A helical minibinder against a bacterial VCBS repeat-containing protein

The starting design is an 80-residue minibinder that lays its first two helices and the loop that follows them across the strands and loops of a bacterial VCBS repeat-containing protein.

Target sequence: MQLPAKDPAAFVPEGHALFEKVSGDLNKDGLQDLVLIIKGTDSSKIINHEYRGRLDRNRRGLLVLFNKNDGYETAAKNYECFSSENEEGGVYYAPELSVEVKNSNLIIHYGHGRYGYWSYTLKYKDADFELIGYDATSSTGPVINSETSINFLTRKMQVKKNTNENAESGGEVFKETWKTISIKALIKLSDIKDFDELDMHSW

Starting binder: QRSSSEEEEKRKLRLRLAIGDLIERIQEYLKEHAKPETKQPIRQIFALLEQIRKNVYRLNISQLERTKAFLQKLLASVKQ

The predicted pose of the binder on its target:
Amino acid sequence: MQLPAKDPAAFVPEGHALFEKVSGDLNKDGLQDLVLIIKGTDSSKIINHEYRGRLDRNRRGLLVLFNKNDGYETAAKNYECFSSENEEGGVYYAPELSVEVKNSNLIIHYGHGRYGYWSYTLKYKDADFELIGYDATSSTGPVINSETSINFLTRKMQVKKNTNENAESGGEVFKETWKTISIKALIKLSDIKDFDELDMHSW
Amino acid sequence: QRSSSEEEEKRKLRLRLAIGDLIERIQEYLKEHAKPETKQPIRQIFALLEQIRKNVYRLNISQLERTKAFLQKLLASVKQ
């Protein structure tokens, strides 16, 4: 009989290192669970950028550990589902990744100060995490173009589009539309190869 | 009726969008006017801007407003 490991660092796979750690109760058992954001350690992914200097382009992923009082147990893993923190190209930076636990949900946040903000809400079920929600704000600089909200449980999609072509920030005039989306099954965290490849707007 | 938490999050969102736009405008201007002798000062400004971008999600409204004001002044300064 093997005891659960007590040190979260022991769960990080070879070829990866801890990038960020977040805590919260993900399975509603009253214990604080852990979400580990990990990053590859391949030195060939380190590049030199003309103005930004040395950039690490290893992909990131996550590992969810449930608290079992006497140690941790792996609840979900996806080691390569996030882009690197550094993308090469013009003046654009990769979206900033942030993860939190809220109301026992795993929330993946992406933010790009110029293009907007979006998030994925996942809920633990059947030994994995299921995508239950998506929220996005699309922008051009400080002006909001649209806001999208998808509830995959009720299968409803709301879009608020700015109709004021001359708006400055705060002057947007939104027209709201709704539609029912067609899905056969909820997307599972373990099946997401790359969050950047998810198409949230073709429903 | 919207809660104060919802109003605060929307205000932060708009401030972050403004900050991101200012950062990109500064970077575009510096790249368009780059010369061999200005390459090192430009790298220093890019490093500052990257630090701001990576920290923006941790800032409260007052800090975001001060950051926006700083970037507005920086943009004006690099154009002169």

On the binder's first helix, Leu13 and Leu17 rest against target Tyr117, flanked by salt bridges from Lys10, Arg14 and Glu24 to target Glu147, Glu172 and Arg114. The second helix gathers Ile42, Arg43 and Phe46 around target Tyr51, and the binder's Tyr57 lies against the strands. All structures and binding effects here are computed rather than measured, and may be mistaken. Each candidate is built on and compared with the template, the best design so far.

If Arg14Tyr and Asn55Arg are tested together, they should come out ahead of the starting design. Arg14 offers a salt bridge to target Glu172; the tyrosine hydrogen-bonds to the same glutamate and also lays its ring against target Ile144 and Gly170. Position 55 makes no lasting contact either way, so the added ring surface is the likelier explanation, although the mutations are not separated. Both enter the template.

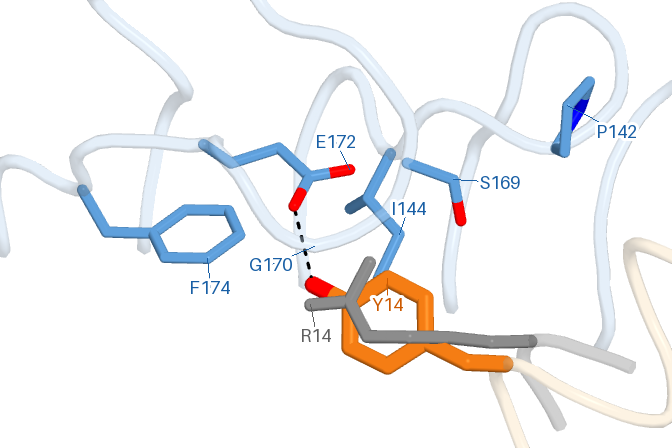
Arg14Tyr near target Ile144, Gly170 and Glu172, with the old side chain gray, the new one orange and target residues blue. Dashes in these pictures mark polar contacts in a single prediction; some don't hold up in repeat predictions, and the text doesn't count them.

For the candidate with Leu17Glu and Phe46Tyr, predicted affinity declines sharply. Leu17 normally sits against target Tyr117, Ser139 and Ile144, and Phe46 against target Tyr51, but now the binder cannot be placed reliably. Burying a carboxylate where the leucine was is plausibly the greater cost.

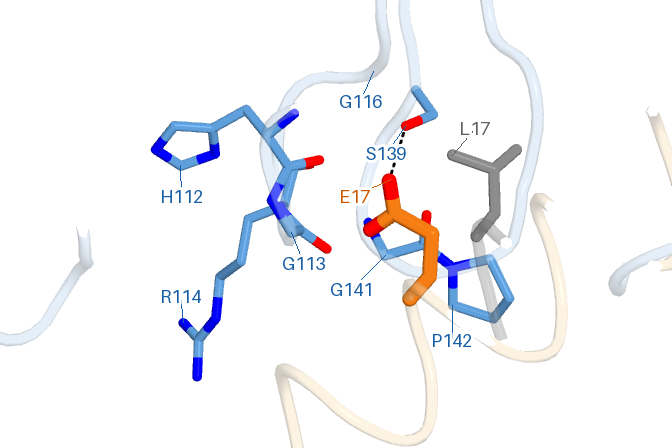
Leu17Glu beside target Arg114, Ser139 and Pro142.

Adding Lys10Arg, Lys12Gln and Gly20Phe should make binding weaker. Arg10 preserves the salt bridge to target Glu147, position 12 stays clear of the target, and Phe20 presses on target Gly113, which the glycine only grazed. The binder's Leu13 and Leu17 lose target Thr137 and Ile144 respectively, suggesting that the helix sits differently.

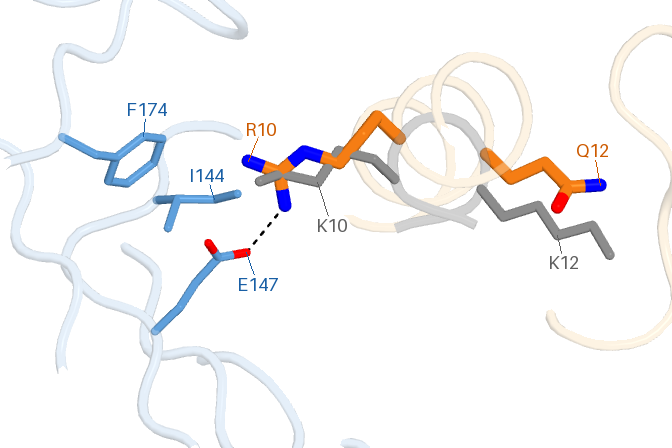
Lys10Arg and Lys12Gln, with target Ile144, Glu147 and Phe174.

A candidate combining Gly20Phe and Leu49His is predicted to finish about level with the template, which is retained. The new ring meets target Gly113 and Arg114, while position 49 remains out of contact. The binder's Asp21 gains a salt bridge to target Arg114, but Lys54 loses its bridge to target Glu85 and Leu17 leaves target Ile144, so gains and losses may cancel.

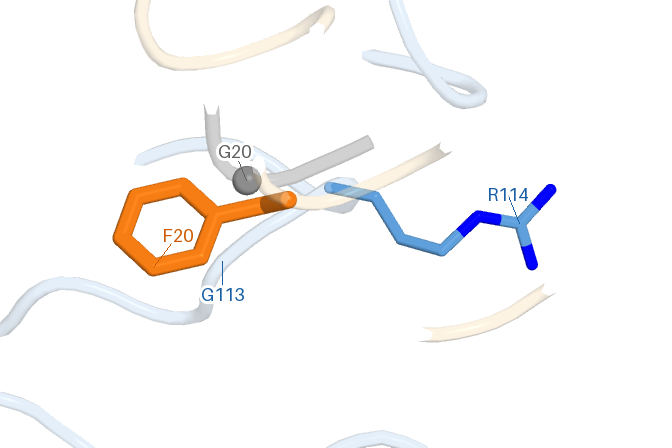
Gly20Phe beside target Gly113 and Arg114.

With Asp21Ile and Lys54Leu, computed affinity falls steeply. Asp21 lies against target Gly141 and Pro142, and Lys54 pairs with target Glu85; with both made hydrophobic, no dependable binding arrangement emerges. Either charge could matter, the aspartate perhaps because target Arg114 is nearby.

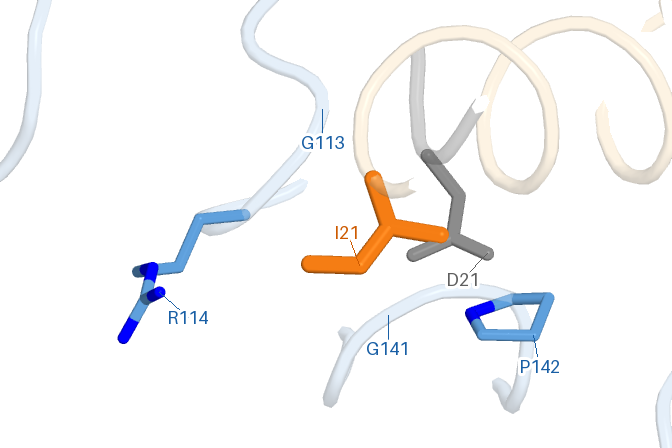
Asp21Ile among target Arg114, Gly141 and Pro142.

Introducing Tyr14Ser alone should make binding much weaker. The model no longer settles on a convincing complex. Serine keeps a hydroxyl, but presumably lacks the reach to present it to target Glu172 and the surface to cover target Ile144 and Gly170.

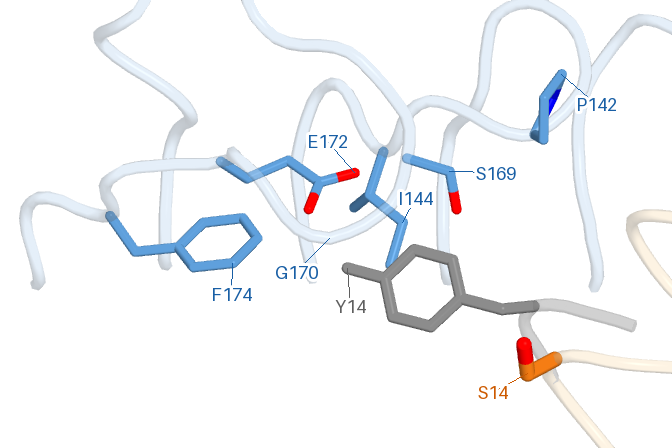
Tyr14Ser near target Ile144, Gly170 and Glu172.

If Leu17Thr and Arg43Trp are tested, they should come out far behind the template. The binder's position becomes uncertain again. Threonine is shorter and more polar than the leucine that meets target Tyr117 and Ile144, while tryptophan replaces an arginine that hydrogen-bonds to the backbone of target Glu50 and lies along Tyr51. Either change could be responsible.

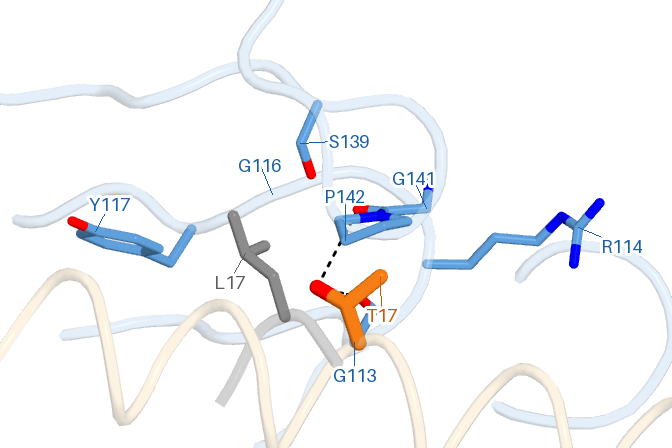
Leu17Thr near target Tyr117, Ser139 and Pro142.

For the candidate carrying Leu13Gly, Phe46Trp and Tyr57Phe, modelled affinity declines. Glycine gives up the leucine's contact with target Thr137 and hardly reaches Tyr117. Phe57 keeps the ring contacts with target Ser98, His109 and Tyr117, but has no hydroxyl for the backbone of Tyr110. Trp46 adds target Arg52 to its contact with Tyr51, apparently too little to compensate.

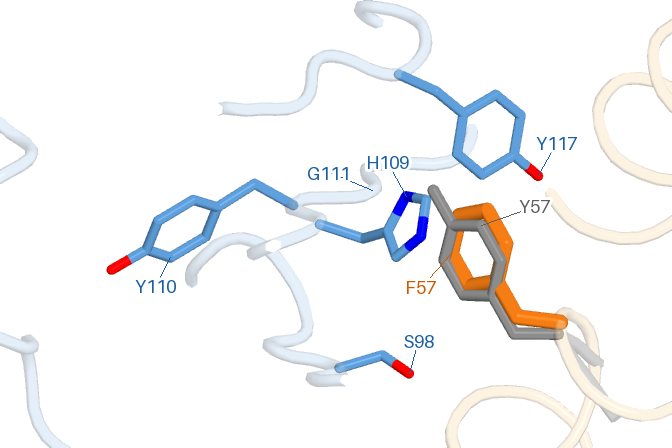
Tyr57Phe among target Ser98, His109, Tyr110 and Tyr117.

Adding Glu28Met, Lys39Met and Phe46His should leave binding much as it is, so the template stands. The methionines exchange salt bridges to target Arg114 and Glu50 for contacts with target Tyr92 and Tyr51, respectively. His46 lies against target Tyr51 as the phenylalanine did. This looks like an even trade of charge pairing for packing.

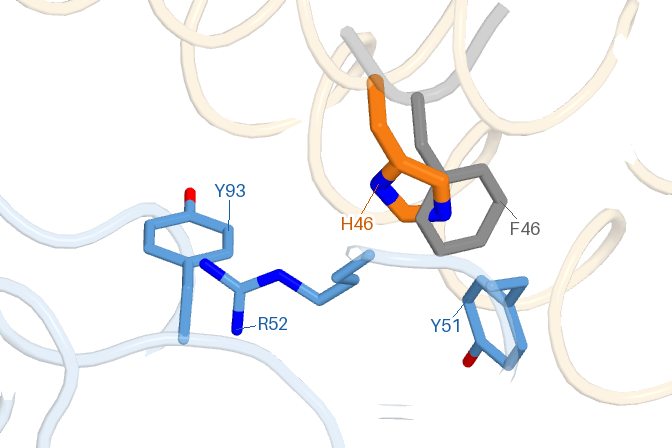
Phe46His beside target Tyr51, Arg52 and Tyr93.

On its own, Leu13Tyr is expected to fall far behind the template. The tyrosine retains target Tyr117 and Thr137 and extends to Ile144, but the binder's Leu17 loses that isoleucine and Arg58 loses a salt bridge to target Glu20. The larger ring probably disturbs the seating of its neighbors.

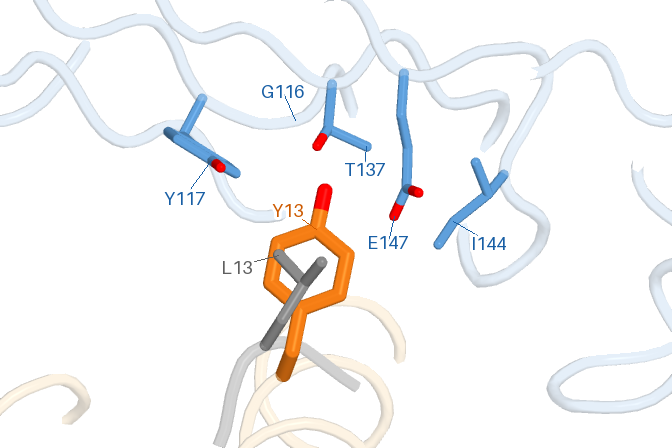
Leu13Tyr among target Tyr117, Thr137 and Ile144.

With Gln27Ala, Glu50Asp and Leu59Met, predicted affinity improves. Ala27 gives up the glutamine's hydrogen bond and most of its contact with target Tyr93, while the binder's Ile23 now meets that ring. Asp50 keeps the salt bridge to target Arg52 on a shorter arm, and position 59 has no steady partner. Target Arg114 gains a bridge to the binder's Asp21 and loses one to Glu24. Shorter side chains may let the helices settle better, but no single mutation can be credited. All three join the template.

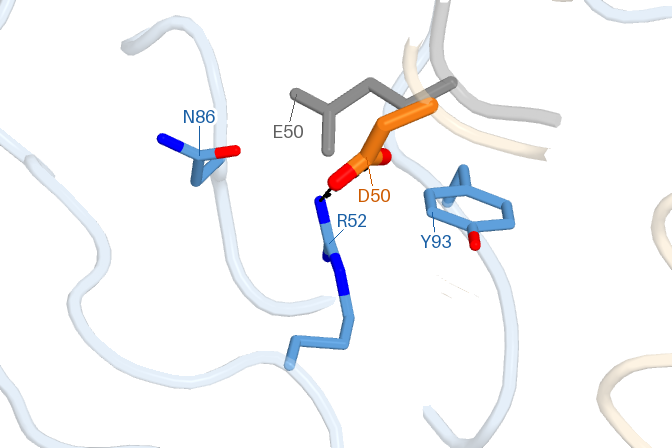
Glu50Asp near target Arg52, Asn86 and Tyr93.

Adding Leu30Ser should make binding tighter. Neither side chain makes sustained contact with the target, so the effect is presumably indirect. The binder's Leu13 gains target Ile144, and Leu17 and Asp21 close against target Arg114, while Arg16 and Leu17 leave target Tyr117. The contacts do not explain why serine causes this shift. Ser30 is carried into the template.

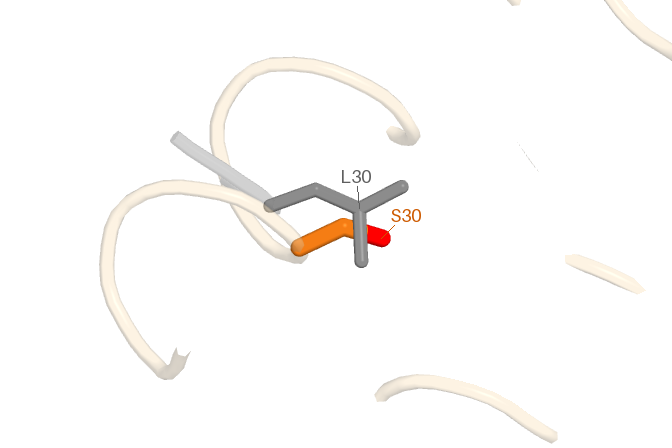
Leu30Ser, with no target residue close enough to be drawn.

If Lys10Arg, Lys12Gln and Arg16Gln are tested, they should trail the template. Arg10 still pairs with target Glu147, and position 12 remains free. Whereas Arg16 only brushed target Gly113, Gln16 lies against target Tyr117 with a backbone hydrogen bond. However, the newly acquired packing of Leu13 against target Ile144, and of Leu17 and Asp21 against target Arg114, disappears, which may outweigh that gain.

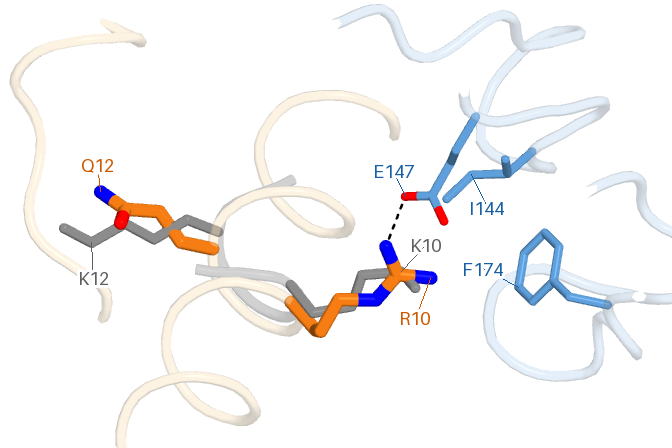
Lys10Arg and Lys12Gln, shown with target Ile144, Glu147 and Phe174.

For the Lys10Arg, Lys31Ile and Leu49His candidate, computed affinity drops. Arg10 holds the bridge to target Glu147, Ile31 trades a glancing contact with target Tyr51 for Val91, and His49 hydrogen-bonds to target Tyr93, which the leucine scarcely reached. Yet the same packing against target Ile144 and Arg114 is lost. Lys10Arg is common to both candidates and is therefore a suspect, though it has not been isolated.

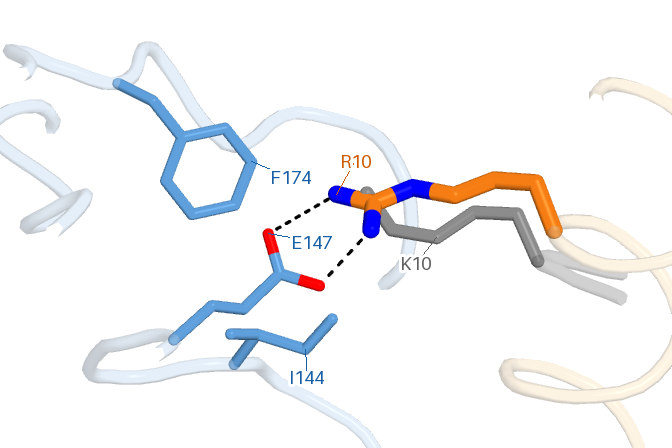
Lys10Arg near target Ile144, Glu147 and Phe174.

Introducing Tyr14Val, Lys31Trp and Phe46Met should weaken binding. Trp31 reaches target His49 and Tyr92, and Met46 keeps target Tyr51 and Arg52 while adding Tyr93. Valine, however, only skims target Pro142 and Ser169, surrendering the tyrosine's contact with Ile144 and its hydrogen bond to Glu172. Together with the serine result, this suggests that position 14 needs reach and ring surface.

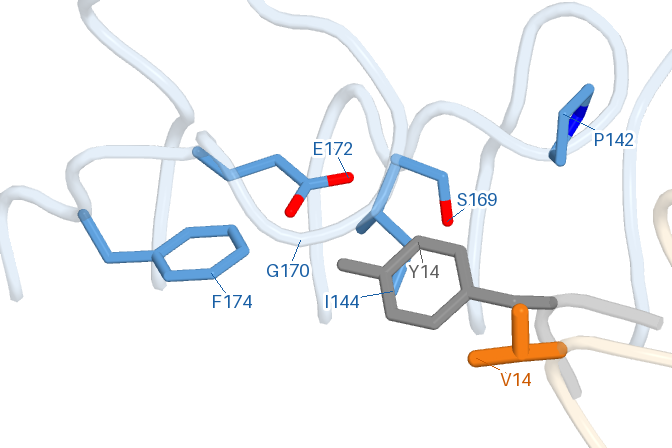
Tyr14Val near target Pro142, Ile144, Ser169 and Glu172.

A candidate with Gly20Phe, Glu32Ala and Leu49His is predicted to land behind the template. Position 32 stays away from the target, and His49 only brushes target Tyr93, like the leucine. Phe20 makes fuller contact with target Gly113 and Arg114, but the binder's Tyr57 loses its hydrogen bonds to the backbone of target His112 and Gly113, and Leu13 leaves target Ile144. Those losses could account for the decline.

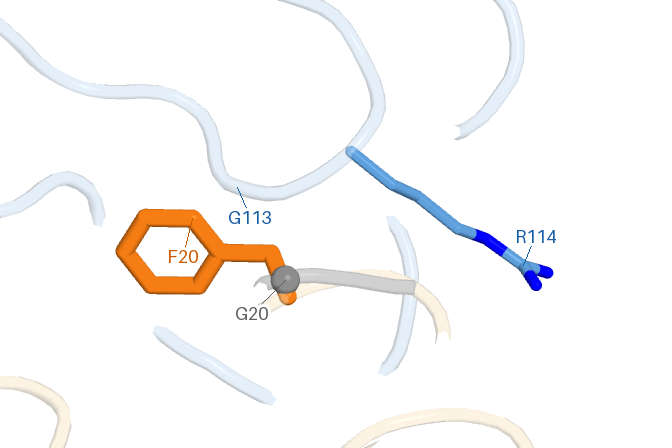
Gly20Phe next to target Gly113 and Arg114.

For Gly20Phe alone, predicted affinity declines sharply. The ring lies against target Gly113, the binder's Tyr57 again loses those backbone hydrogen bonds, and Leu17 comes off target Arg114. Bulk here seems to interfere with how this template meets the target backbone. The cost evidently depends on context, since the mutation was roughly neutral alongside Leu49His in an earlier template.

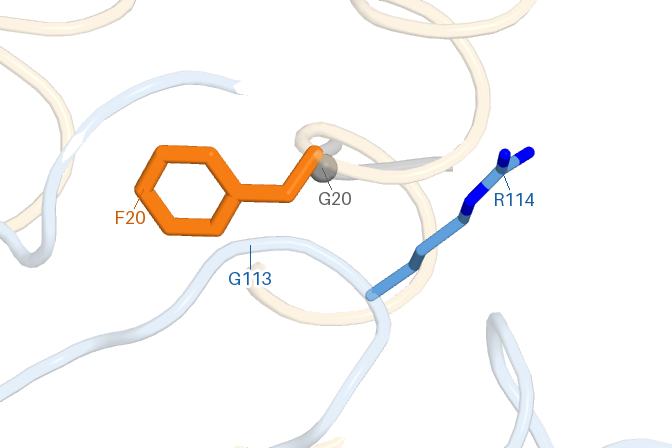
Gly20Phe with target Gly113 and Arg114.

The best design overall carries Arg14Tyr, Gln27Ala, Leu30Ser, Glu50Asp, Asn55Arg and Leu59Met. It is predicted to bind far better than the starting design, with a confidently modelled interface.

Final binder: QRSSSEEEEKRKLYLRLAIGDLIERIAEYSKEHAKPETKQPIRQIFALLDQIRKRVYRMNISQLERTKAFLQKLLASVKQ

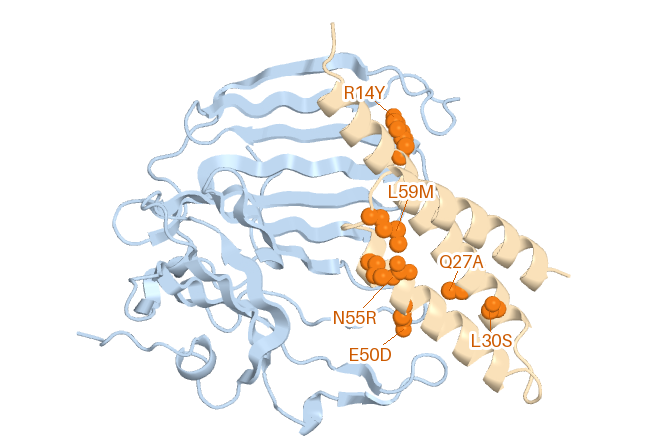
The whole final complex, with the target pale blue, the binder pale orange and side chains that differ from the start as orange spheres.

The predictions favor a binder whose first helix covers target Ile144 and its surroundings with well-sized side chains. That means leucine at 13, leucine at 17 against target Arg114 and Pro142, and tyrosine at 14 to combine ring packing with a hydrogen bond to target Glu172. Glycine at 20 leaves room beside the target backbone that Tyr57 hydrogen-bonds to. On the second helix, Ile42, Arg43 and Phe46 surround target Tyr51, with some apparent latitude at 46. The favored design also pairs Lys10, Asp21, Asp50, Arg53 and Arg58 with target Glu147, Arg114, Arg52, Glu96 and Glu20, respectively, and has small residues at 27 and 30, the latter helping without direct contact.

The clearest things to avoid are a short side chain at 14 and an aromatic ring at 13 or 20. Polar residues at 17, glycine at 13, arginine at 10, phenylalanine at 57 and hydrophobic replacements at 21 and 54 also look unfavorable, though each appears only in combination. A new contact is not expected to help if it unseats the packing already there.